# Matching a greasy strand and its charged border: a minibinder against a plasmid stabilization protein

This site asks a binder to do two kinds of chemistry at once. The target, a plasmid stabilization protein from unclassified Euryarchaeota, offers a strand (Ile80 to Leu87) rich in nonpolar side chains, whose backbone can also pair with a strand from a partner. Beside it lies a helix carrying Ile24, Leu27 and Lys28, followed by a loop with Asp30 and Phe32. A partner has to cover the grease without stranding the charges or losing the backbone pairing.

Structures and outcomes here are computed by a structure prediction model; nothing was measured in an assay.

Target sequence: MGPRAVAAEKALQPKQRKKLEWWIARLKQDAFAGDQIPKALIPPQLATRSGLPAPIANAWRFELPLAHRGVYTVQSTPGIGAVVLILEILSHKDYDRLFGYG

Starting 82-residue minibinder: MPLFSEEEIEEILEAVDNGEEVEVDVNFEENDPHQFEYLAEALEDFAIVARRRGRRYIIIIVVMPGGRFILYIHPLPRPPNQ

Folding the sequences together gives this model.
């Protein structure tokens, strides 16, 4: 296991990983189960940090243990049905930084 | 070169249709500037196969550090007849 793999494992604690798995199962049944982020508050950096070619039309969040938050967007892809893209899993400090309260 | 052959997509969606929990791990080179283009192309390929199967799906994509993506694929309910 290389240095990156060790760092990635330390990024999420076991309780956070289990809750993330719970949220993935929940989103399989309801893509909109999270809390909607008002469109005016979606930072443009959310798309550009992820390398997405266009601004995000909607954003949602869910809570994880240790005050972390997942941030996702829902897209309708012709021919598939729905695509849920979980873009960020952030500490509260990194969340506040991304959402520009400074 | 496509992320998944048509045969791989057929196998994935067959497993999904049979009620299996399907999780697909995709790894790009770190800092590959085209990773979302490759994903978008893969989603188009999935759409072609899904249409042929007559079924709709939800795909949840988790963006992980180091150019890693995890895809979770689940069938959507068919609309009611009416």
């Amino acid at each position: 296991m290389g240095p990156r793999a060790v760092a990635a494992e330390k990024a999420l604690q076991p309780k956070q990983r289990k809750k993330l798995e719970w949220w993935i199962a929940r989103l399989k049944q309801d893509a909109f189960a999270g809390d909607q982020i008002p469109k005016a508050l979606i930072p443009p950096q959310l798309a550009t940090r992820s390398g997405l070619p266009a601004p995000i039309a909607n954003a949602w969040r869910f809570e994880l243990p240790l005050a972390h938050r997942g941030v996702y967007t829902v897209q309708s892809t012709p021919g598939i049905g729905a695509v849920v893209l979980i873009l960020e899993i952030l500490s509260h400090k990194d969340y506040d930084r991304l959402f520009g309260y400074g | 070169m496509p992320l998944f052959s048509e045969e791989e997509i057929e196998e994935i969606l067959e497993a999904v249709d049979n009620g299996e929990e399907v999780e697909v791990d995709v790894n790009f080179e770190e800092n590959d500037p085209h990773q979302f283009e490759y994903l978008a192309e893969a989603l188009e390929d999935f759409a072609i196969v899904a249409r042929r199967r007559g079924r709709r799906y939800i795909i949840i994509i988790v963006v992980m550090p180091g150019g890693r993506f995890i895809l979770y694929i689940h069938p959507l309910p068919r609309p009611p007849n009416q």

In the starting model, binder strand 2 (Tyr57 to Val63) pairs with the target strand, helix 2 lies over target residues Ser50 to Leu52 and Gly79 to Val83, and strand 3 reaches the target helix. Each step below changes the parent, meaning the best design so far.

## Strand 3 and the loop after it

The first step combined E30R, in a binder loop, with Y72F on strand 3. Predicted affinity was essentially unchanged, so the parent stayed. Residue 30 had no steady contact with the target as Glu or as Arg. Tyr72 packed against target Ile24, and Phe72 did the same, which suggests that the ring matters more here than the hydroxyl.

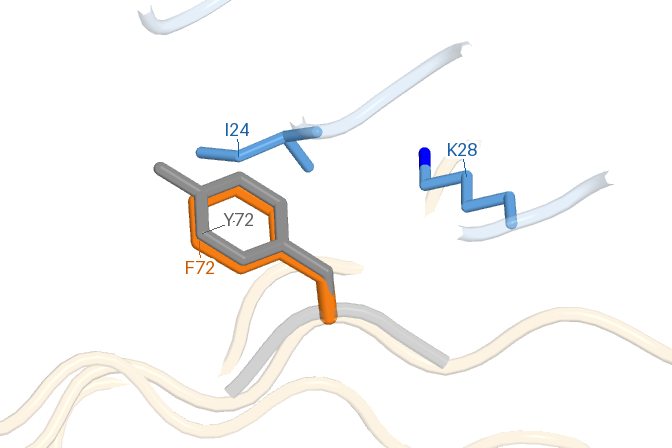
Close-up of Y72F near target Ile24 and Lys28, with the old side chain gray, the new one orange and target residues blue. Only one of the repeated predictions is pictured each time, with dashes for its possible hydrogen bonds; a bond that most other predictions lack is treated as absent in the text.

The second step paired E30K with L76I, in the loop after strand 3. Predicted affinity was lower, and the parent was kept. Lys30 still touched nothing steadily. Leu76 had packed on target Gly81 and Ile76 did too, while the binder's Tyr72 gained a contact with target Lys28. Nothing in these contacts explains the drop.

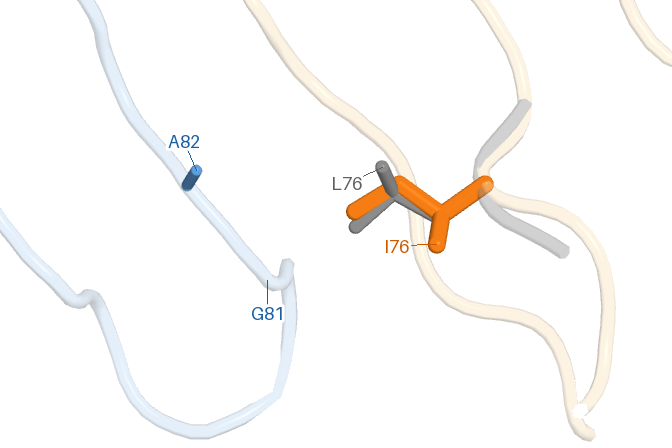
Close-up of L76I near target Gly81 and Ala82.

## Helix 2 and the start of strand 2

Next came E30Y with A47I, the latter on helix 2. Predicted affinity was much lower, and the parent did not change. Tyr30 again found no steady partner. Ala47 had packed on target Gly79 and Ile80; the larger Ile47 kept both and added Thr77, but the binder's Leu43 lost its contact with Ile80. Crowding by the bulkier side chain is a plausible reason.

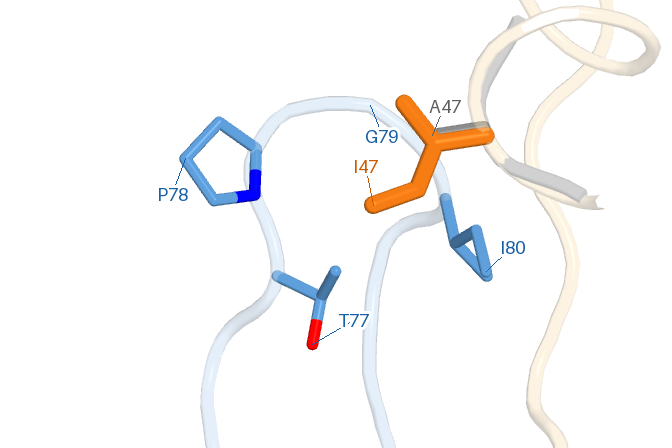
Close-up of A47I near target Thr77, Pro78, Gly79 and Ile80.

The fourth step made three mutations: Y57K at the start of strand 2, Y72F and L76I. Predicted affinity was much lower, so the parent carried on. Tyr57 had paired through its backbone with target Ile80 and Ala82, Tyr72 had packed on Ile24, and Leu76 on Gly81. The model gave no trustworthy arrangement for the variant, so its new contacts cannot be read, nor the blame divided.

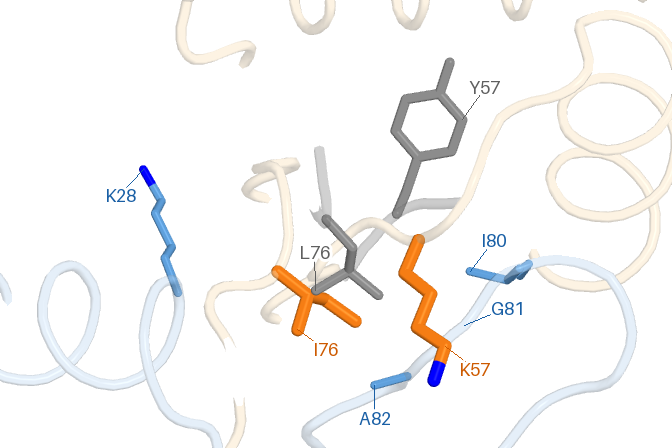
Close-up of Y57K and L76I, the variant laid onto the earlier design's pose, near target Lys28, Ile80, Gly81 and Ala82.

## The C-terminal tail

The fifth step changed two tail prolines, P77L and P80L. Predicted affinity was higher, and this double mutant became the new parent. Neither proline had made steady contact. Leu80 now packed on target Phe32, Ser76 and Ala82, Leu77 only grazed Gln29, and the binder's Phe46 gained packing on Ile80. The likely benefit is extra nonpolar burial, mostly around residue 80, though the two mutations were not tested apart.

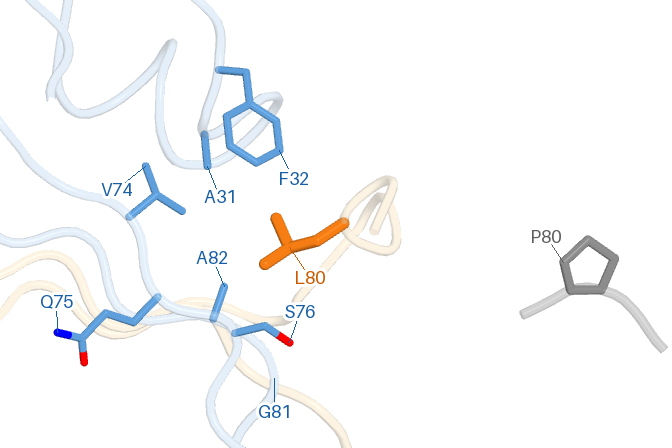
Close-up of P80L, the old binder laid onto the new pose, near target Ala31, Phe32, Val74, Gln75, Ser76, Gly81 and Ala82.

## The middle of strand 2 and its flanks

The sixth step joined R56E, in the loop before strand 2, to I60V and V63T within it. Predicted affinity was much lower, and the parent held. Residue 56 made only slight contact with target Ile80 and Gly81, before and after. Ile60 had packed on Ile24, Leu27, Lys28, Val84 and Ile86; the shorter Val60 lost Ile24 and Ile86. Thr63 lost both the backbone hydrogen bond with Ile86 and the packing on Leu87 that Val63 had made. Scattered gains by Ile58, Ile61 and Val62 did not compensate. Reduced nonpolar contact probably contributed.

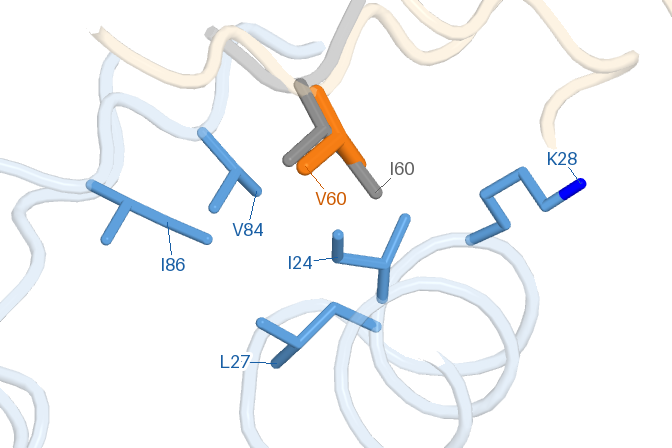
Close-up of I60V near target Ile24, Leu27, Lys28, Val84 and Ile86.

The seventh step put two mutations on helix 2, F46E and R51H. Predicted affinity was lower, and the parent stayed in place. Phe46 had packed on target Ile80, which Glu46 only brushed. Arg51 had lightly touched Pro78 and Gly79; His51 kept just the touch on Gly79. Elsewhere, Ile61 gained Val83 and Val63 lost Leu87. A charged side chain is a poor match for Ile80, which may account for part of the loss.

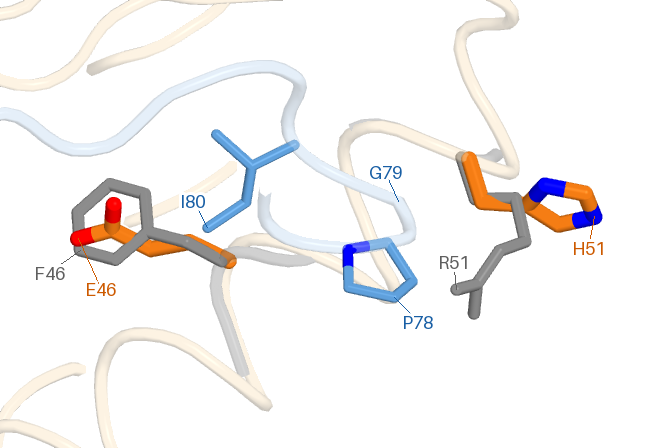
Close-up of F46E and R51H near target Pro78, Gly79 and Ile80.

The eighth step tried R56S with L77M. Predicted affinity was about the same, so the parent was retained. Ser56 kept a slight touch on target Ile80 but not on Gly81. Met77 packed properly on Gln29, which Leu77 had only grazed, and the binder's Arg78 came to rest on Asp30. Against that, Ile60 lost Ile24. These small gains and losses may simply have offset each other.

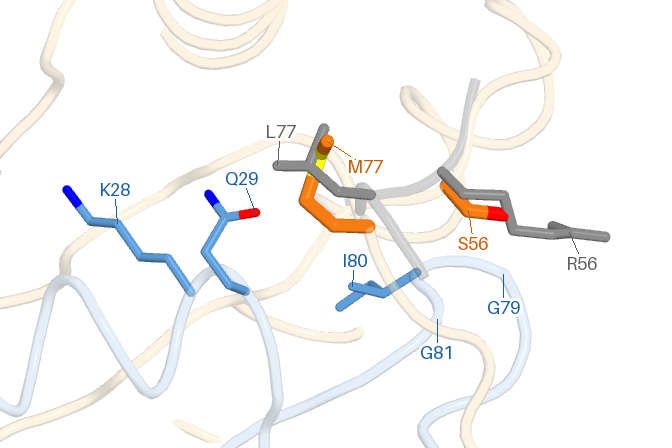
Close-up of L77M and R56S near target Lys28, Gln29, Gly79, Ile80 and Gly81.

The ninth step combined L43P on helix 2, I58F on strand 2 and N81E in the tail. Predicted affinity was much lower, and the parent remained. Phe58 kept the contacts of Ile58 with target Lys28, Ala82 and Val84 and added Leu27 and Ala31, while residue 81 had no steady contact either way. Pro43 kept Val83 but lost Ile80. The whole pose moved, costing the salt bridge from the binder's Glu21 to Lys28, Phe36's packing on Leu52 and one of Tyr57's backbone bonds, the one with Ala82. Proline commonly disrupts helices, so L43P is the natural suspect, though not an isolated one.

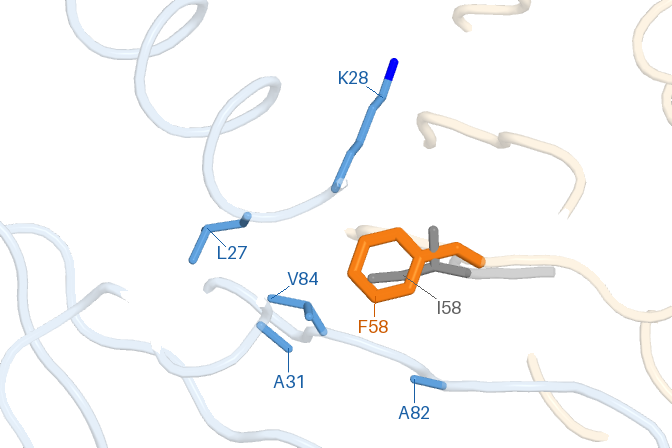
Close-up of I58F near target Leu27, Lys28, Ala31, Ala82 and Val84.

The tenth step enlarged two strand 2 side chains, I60M and V63F. Predicted affinity was much lower, leaving the parent as it was. In the parent, Ile60 covered target Ile24, Leu27, Lys28, Val84 and Ile86, while Val63 packed on Leu87 and bonded to Ile86 through its backbone. The variant's pose was too uncertain to interpret, so the contacts offer no explanation.

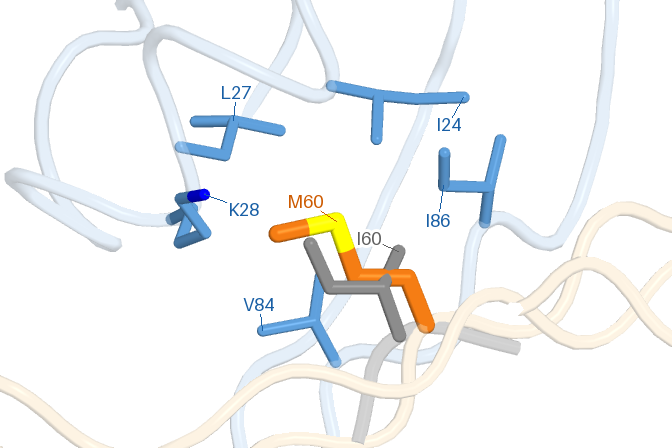
Close-up of I60M near target Ile24, Leu27, Lys28, Val84 and Ile86.

## The aromatic position on helix 2 and the charged edges

The eleventh step brought together F36W on helix 2, R56K before strand 2 and R78K in the tail. Predicted affinity was higher, and the triple mutant became the parent. Phe36 had packed on target Ser50, Gly51, Leu52 and Leu85; Trp36 kept the last three and added a side-chain hydrogen bond to the backbone of Ser50. Lys56 hydrogen-bonded to the backbone of Pro78 and packed on Gly81, where Arg56 had made only slight contact. Lys78 formed a salt bridge with Asp30, whereas Arg78 had just touched Gln29. Two contacts disappeared: Ala47 with Ile80, and Met64 with Glu9. The added polar contacts plausibly helped, but the three mutations cannot be ranked.

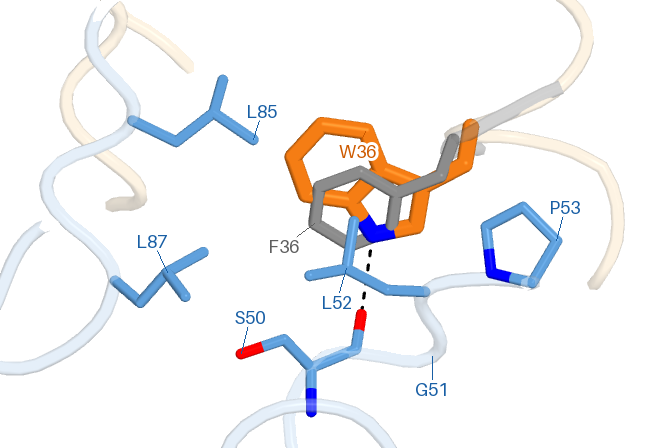
Close-up of F36W near target Ser50, Gly51, Leu52, Pro53, Leu85 and Leu87.

The twelfth step tested W36Y with I61M on strand 2. Predicted affinity was lower, and the parent was unchanged. Tyr36 kept the hydrogen bond to the Ser50 backbone and packed on Ser50, Gly51 and Leu52, but lost Leu85. Met61 kept its backbone bonds with Val84 and Ile86 yet also lost Leu85, and Val63 lost Leu87. Weaker nonpolar cover over the two leucines fits the result.

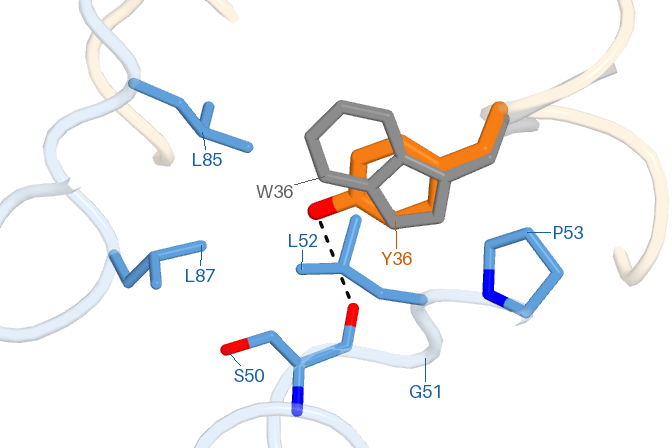
Close-up of W36Y near target Ser50, Gly51, Leu52, Pro53, Leu85 and Leu87.

## Strand ends, backbone pairing and the tail

The thirteenth step combined P65I at the end of strand 2, Y72F and L77I. Predicted affinity was lower, so the parent was kept. Ile65 merely grazed target Ala8, Phe72 still packed on Ile24, Ile77 still packed on Gln29, and Ile61 even gained Val83. The contacts do not account for the drop.

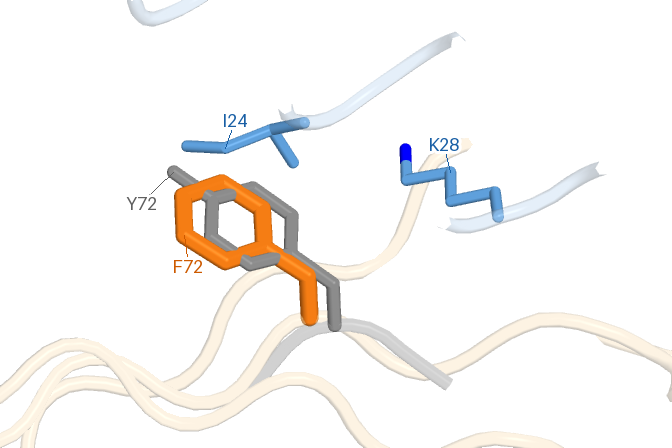
Close-up of Y72F near target Ile24 and Lys28.

The fourteenth step mixed A50M on helix 2, I59P in strand 2 and L76V. Predicted affinity was much lower, and the parent stood. Met50 gained packing on target Ile80, but Val76 lost Gly81. Ile59 had bonded through its backbone with both Ala82 and Val84; Pro59 kept only Val84, though it packed on Ile80 and Val83. The pose shifted, and contacts from Leu43, Phe46 and Lys56 were lost. Proline's poor fit to strand pairing is a likely factor.

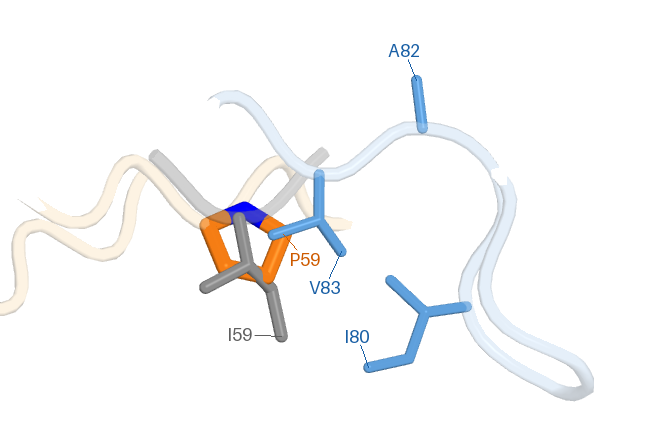
Close-up of I59P near target Ile80, Ala82 and Val83.

The fifteenth step made I60T and V62L in strand 2 and N81K in the tail. Predicted affinity was much lower, with the parent again retained. Thr60 kept target Val84 and Ile86 but lost Leu27 and Lys28. Leu62 packed on Ile86 as Val62 had, and residue 81 only brushed Phe32 in both designs. Lys78 lost Asp30 entirely, and Leu80 lost Val74. The smaller, more polar Thr60 probably covers this surface less well.

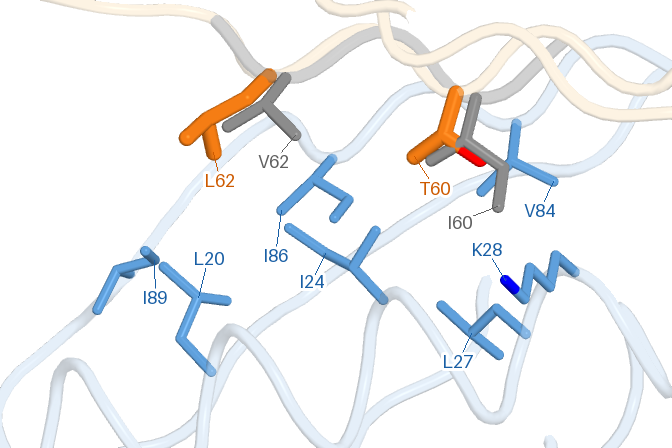
Close-up of I60T and V62L near target Leu20, Ile24, Leu27, Lys28, Val84, Ile86 and Ile89.

The sixteenth step paired R51F on helix 2 with I59Q on strand 2. Predicted affinity was much lower, and the parent persisted. Arg51 had only skimmed target Gly79, while Ile59 packed on Ile80 and held backbone bonds with Ala82 and Val84. No dependable pose emerged for the variant. A polar Gln facing Ile80 is a reasonable suspect, but no contacts can confirm it.

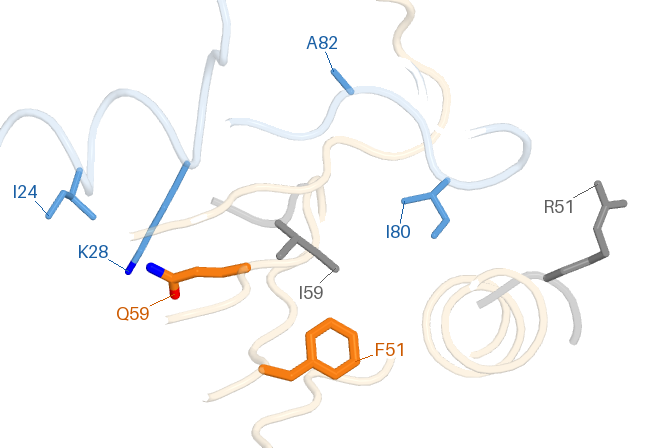
Close-up of I59Q and R51F near target Ile24, Lys28, Ile80 and Ala82.

The seventeenth step joined H74F on strand 3 to K78P in the tail. Predicted affinity was lower, and the parent was not replaced. Phe74 kept His74's packing on target Lys28 and added Ile24. Pro78, however, lost the salt bridge with Asp30, and neighboring Leu80 lost Phe32, Val74 and Ser76. Removing the positive charge opposite Asp30 probably hurt.

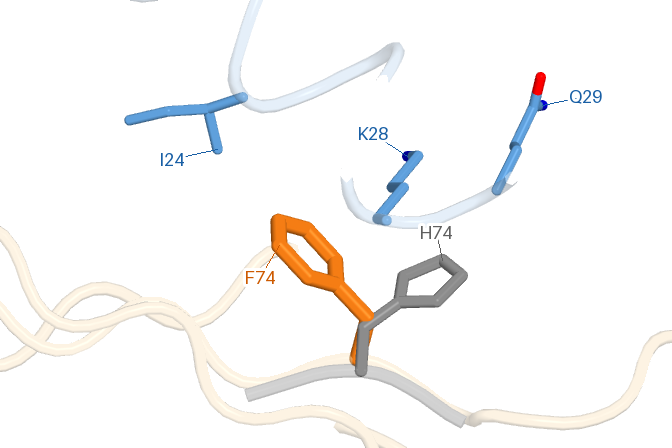
Close-up of H74F near target Ile24, Lys28 and Gln29.

The eighteenth step placed I60T alongside L80F. Predicted affinity was much lower, so the parent survived. Thr60 again lost target Leu27 and Lys28. Phe80 exchanged Ser76 for Ala31 while keeping Phe32, Val74 and Ala82, and Lys78 again lost Asp30. I60T may explain much of this, since similar losses accompanied it before, but L80F was never tried alone.

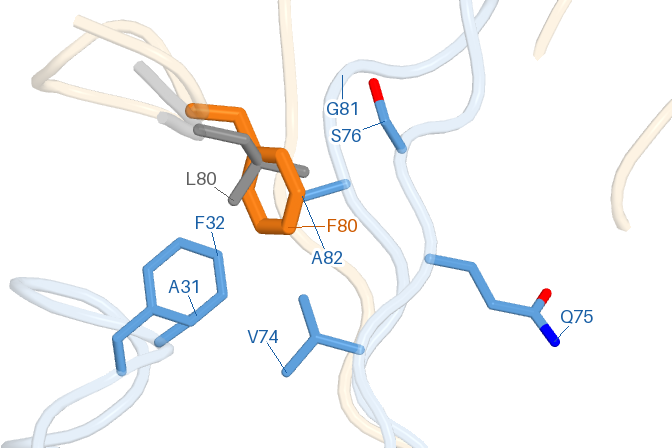
Close-up of L80F near target Ala31, Phe32, Val74, Gln75, Ser76, Gly81 and Ala82.

The best design overall was therefore the parent from the eleventh step, carrying F36W, R56K, P77L, R78K and P80L. Its predicted affinity was much higher than that of the starting design.

Final design: MPLFSEEEIEEILEAVDNGEEVEVDVNFEENDPHQWEYLAEALEDFAIVARRRGRKYIIIIVVMPGGRFILYIHPLLKPLNQ

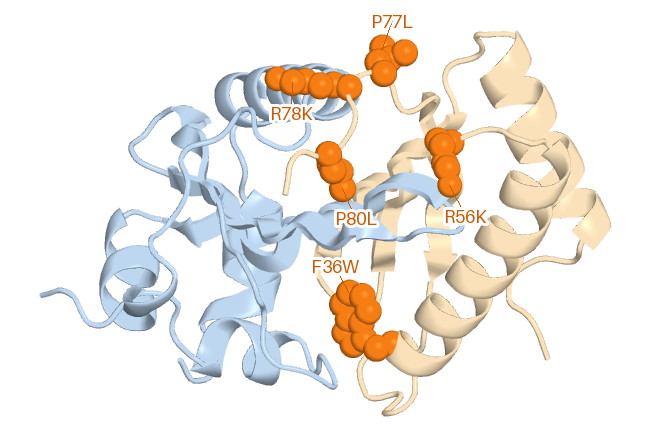
The whole final complex, target pale blue and binder pale orange, with the side chains that differ from the start shown as orange spheres.

## What this target wants from a binder

The predictions favor a binder strand that pairs by backbone with target residues 80 to 86 and keeps nonpolar side chains against them. Ile60 looks like a central position: Val, Met and Thr all appeared in much weaker predicted designs, though always with other mutations. Ile59 is best left alone, since designs with Pro or Gln there also fell sharply.

On helix 2, position 36 favors a large aromatic, with Trp in the best design, and position 46 a nonpolar side chain against Ile80. Position 47 seems to want something small, and proline at 43 looks risky. In the tail, Leu80 suits the pocket around Phe32 and Ala82, while Lys78 answers Asp30. Lys56 adds a polar contact at Pro78. Position 72 needs a ring over Ile24, and Tyr or Phe can supply it.

Avoid charge against Ile80 and proline within the pairing strand. Because mutations were nearly always combined, these are leanings from predictions, and whether any of these designs binds is unknown.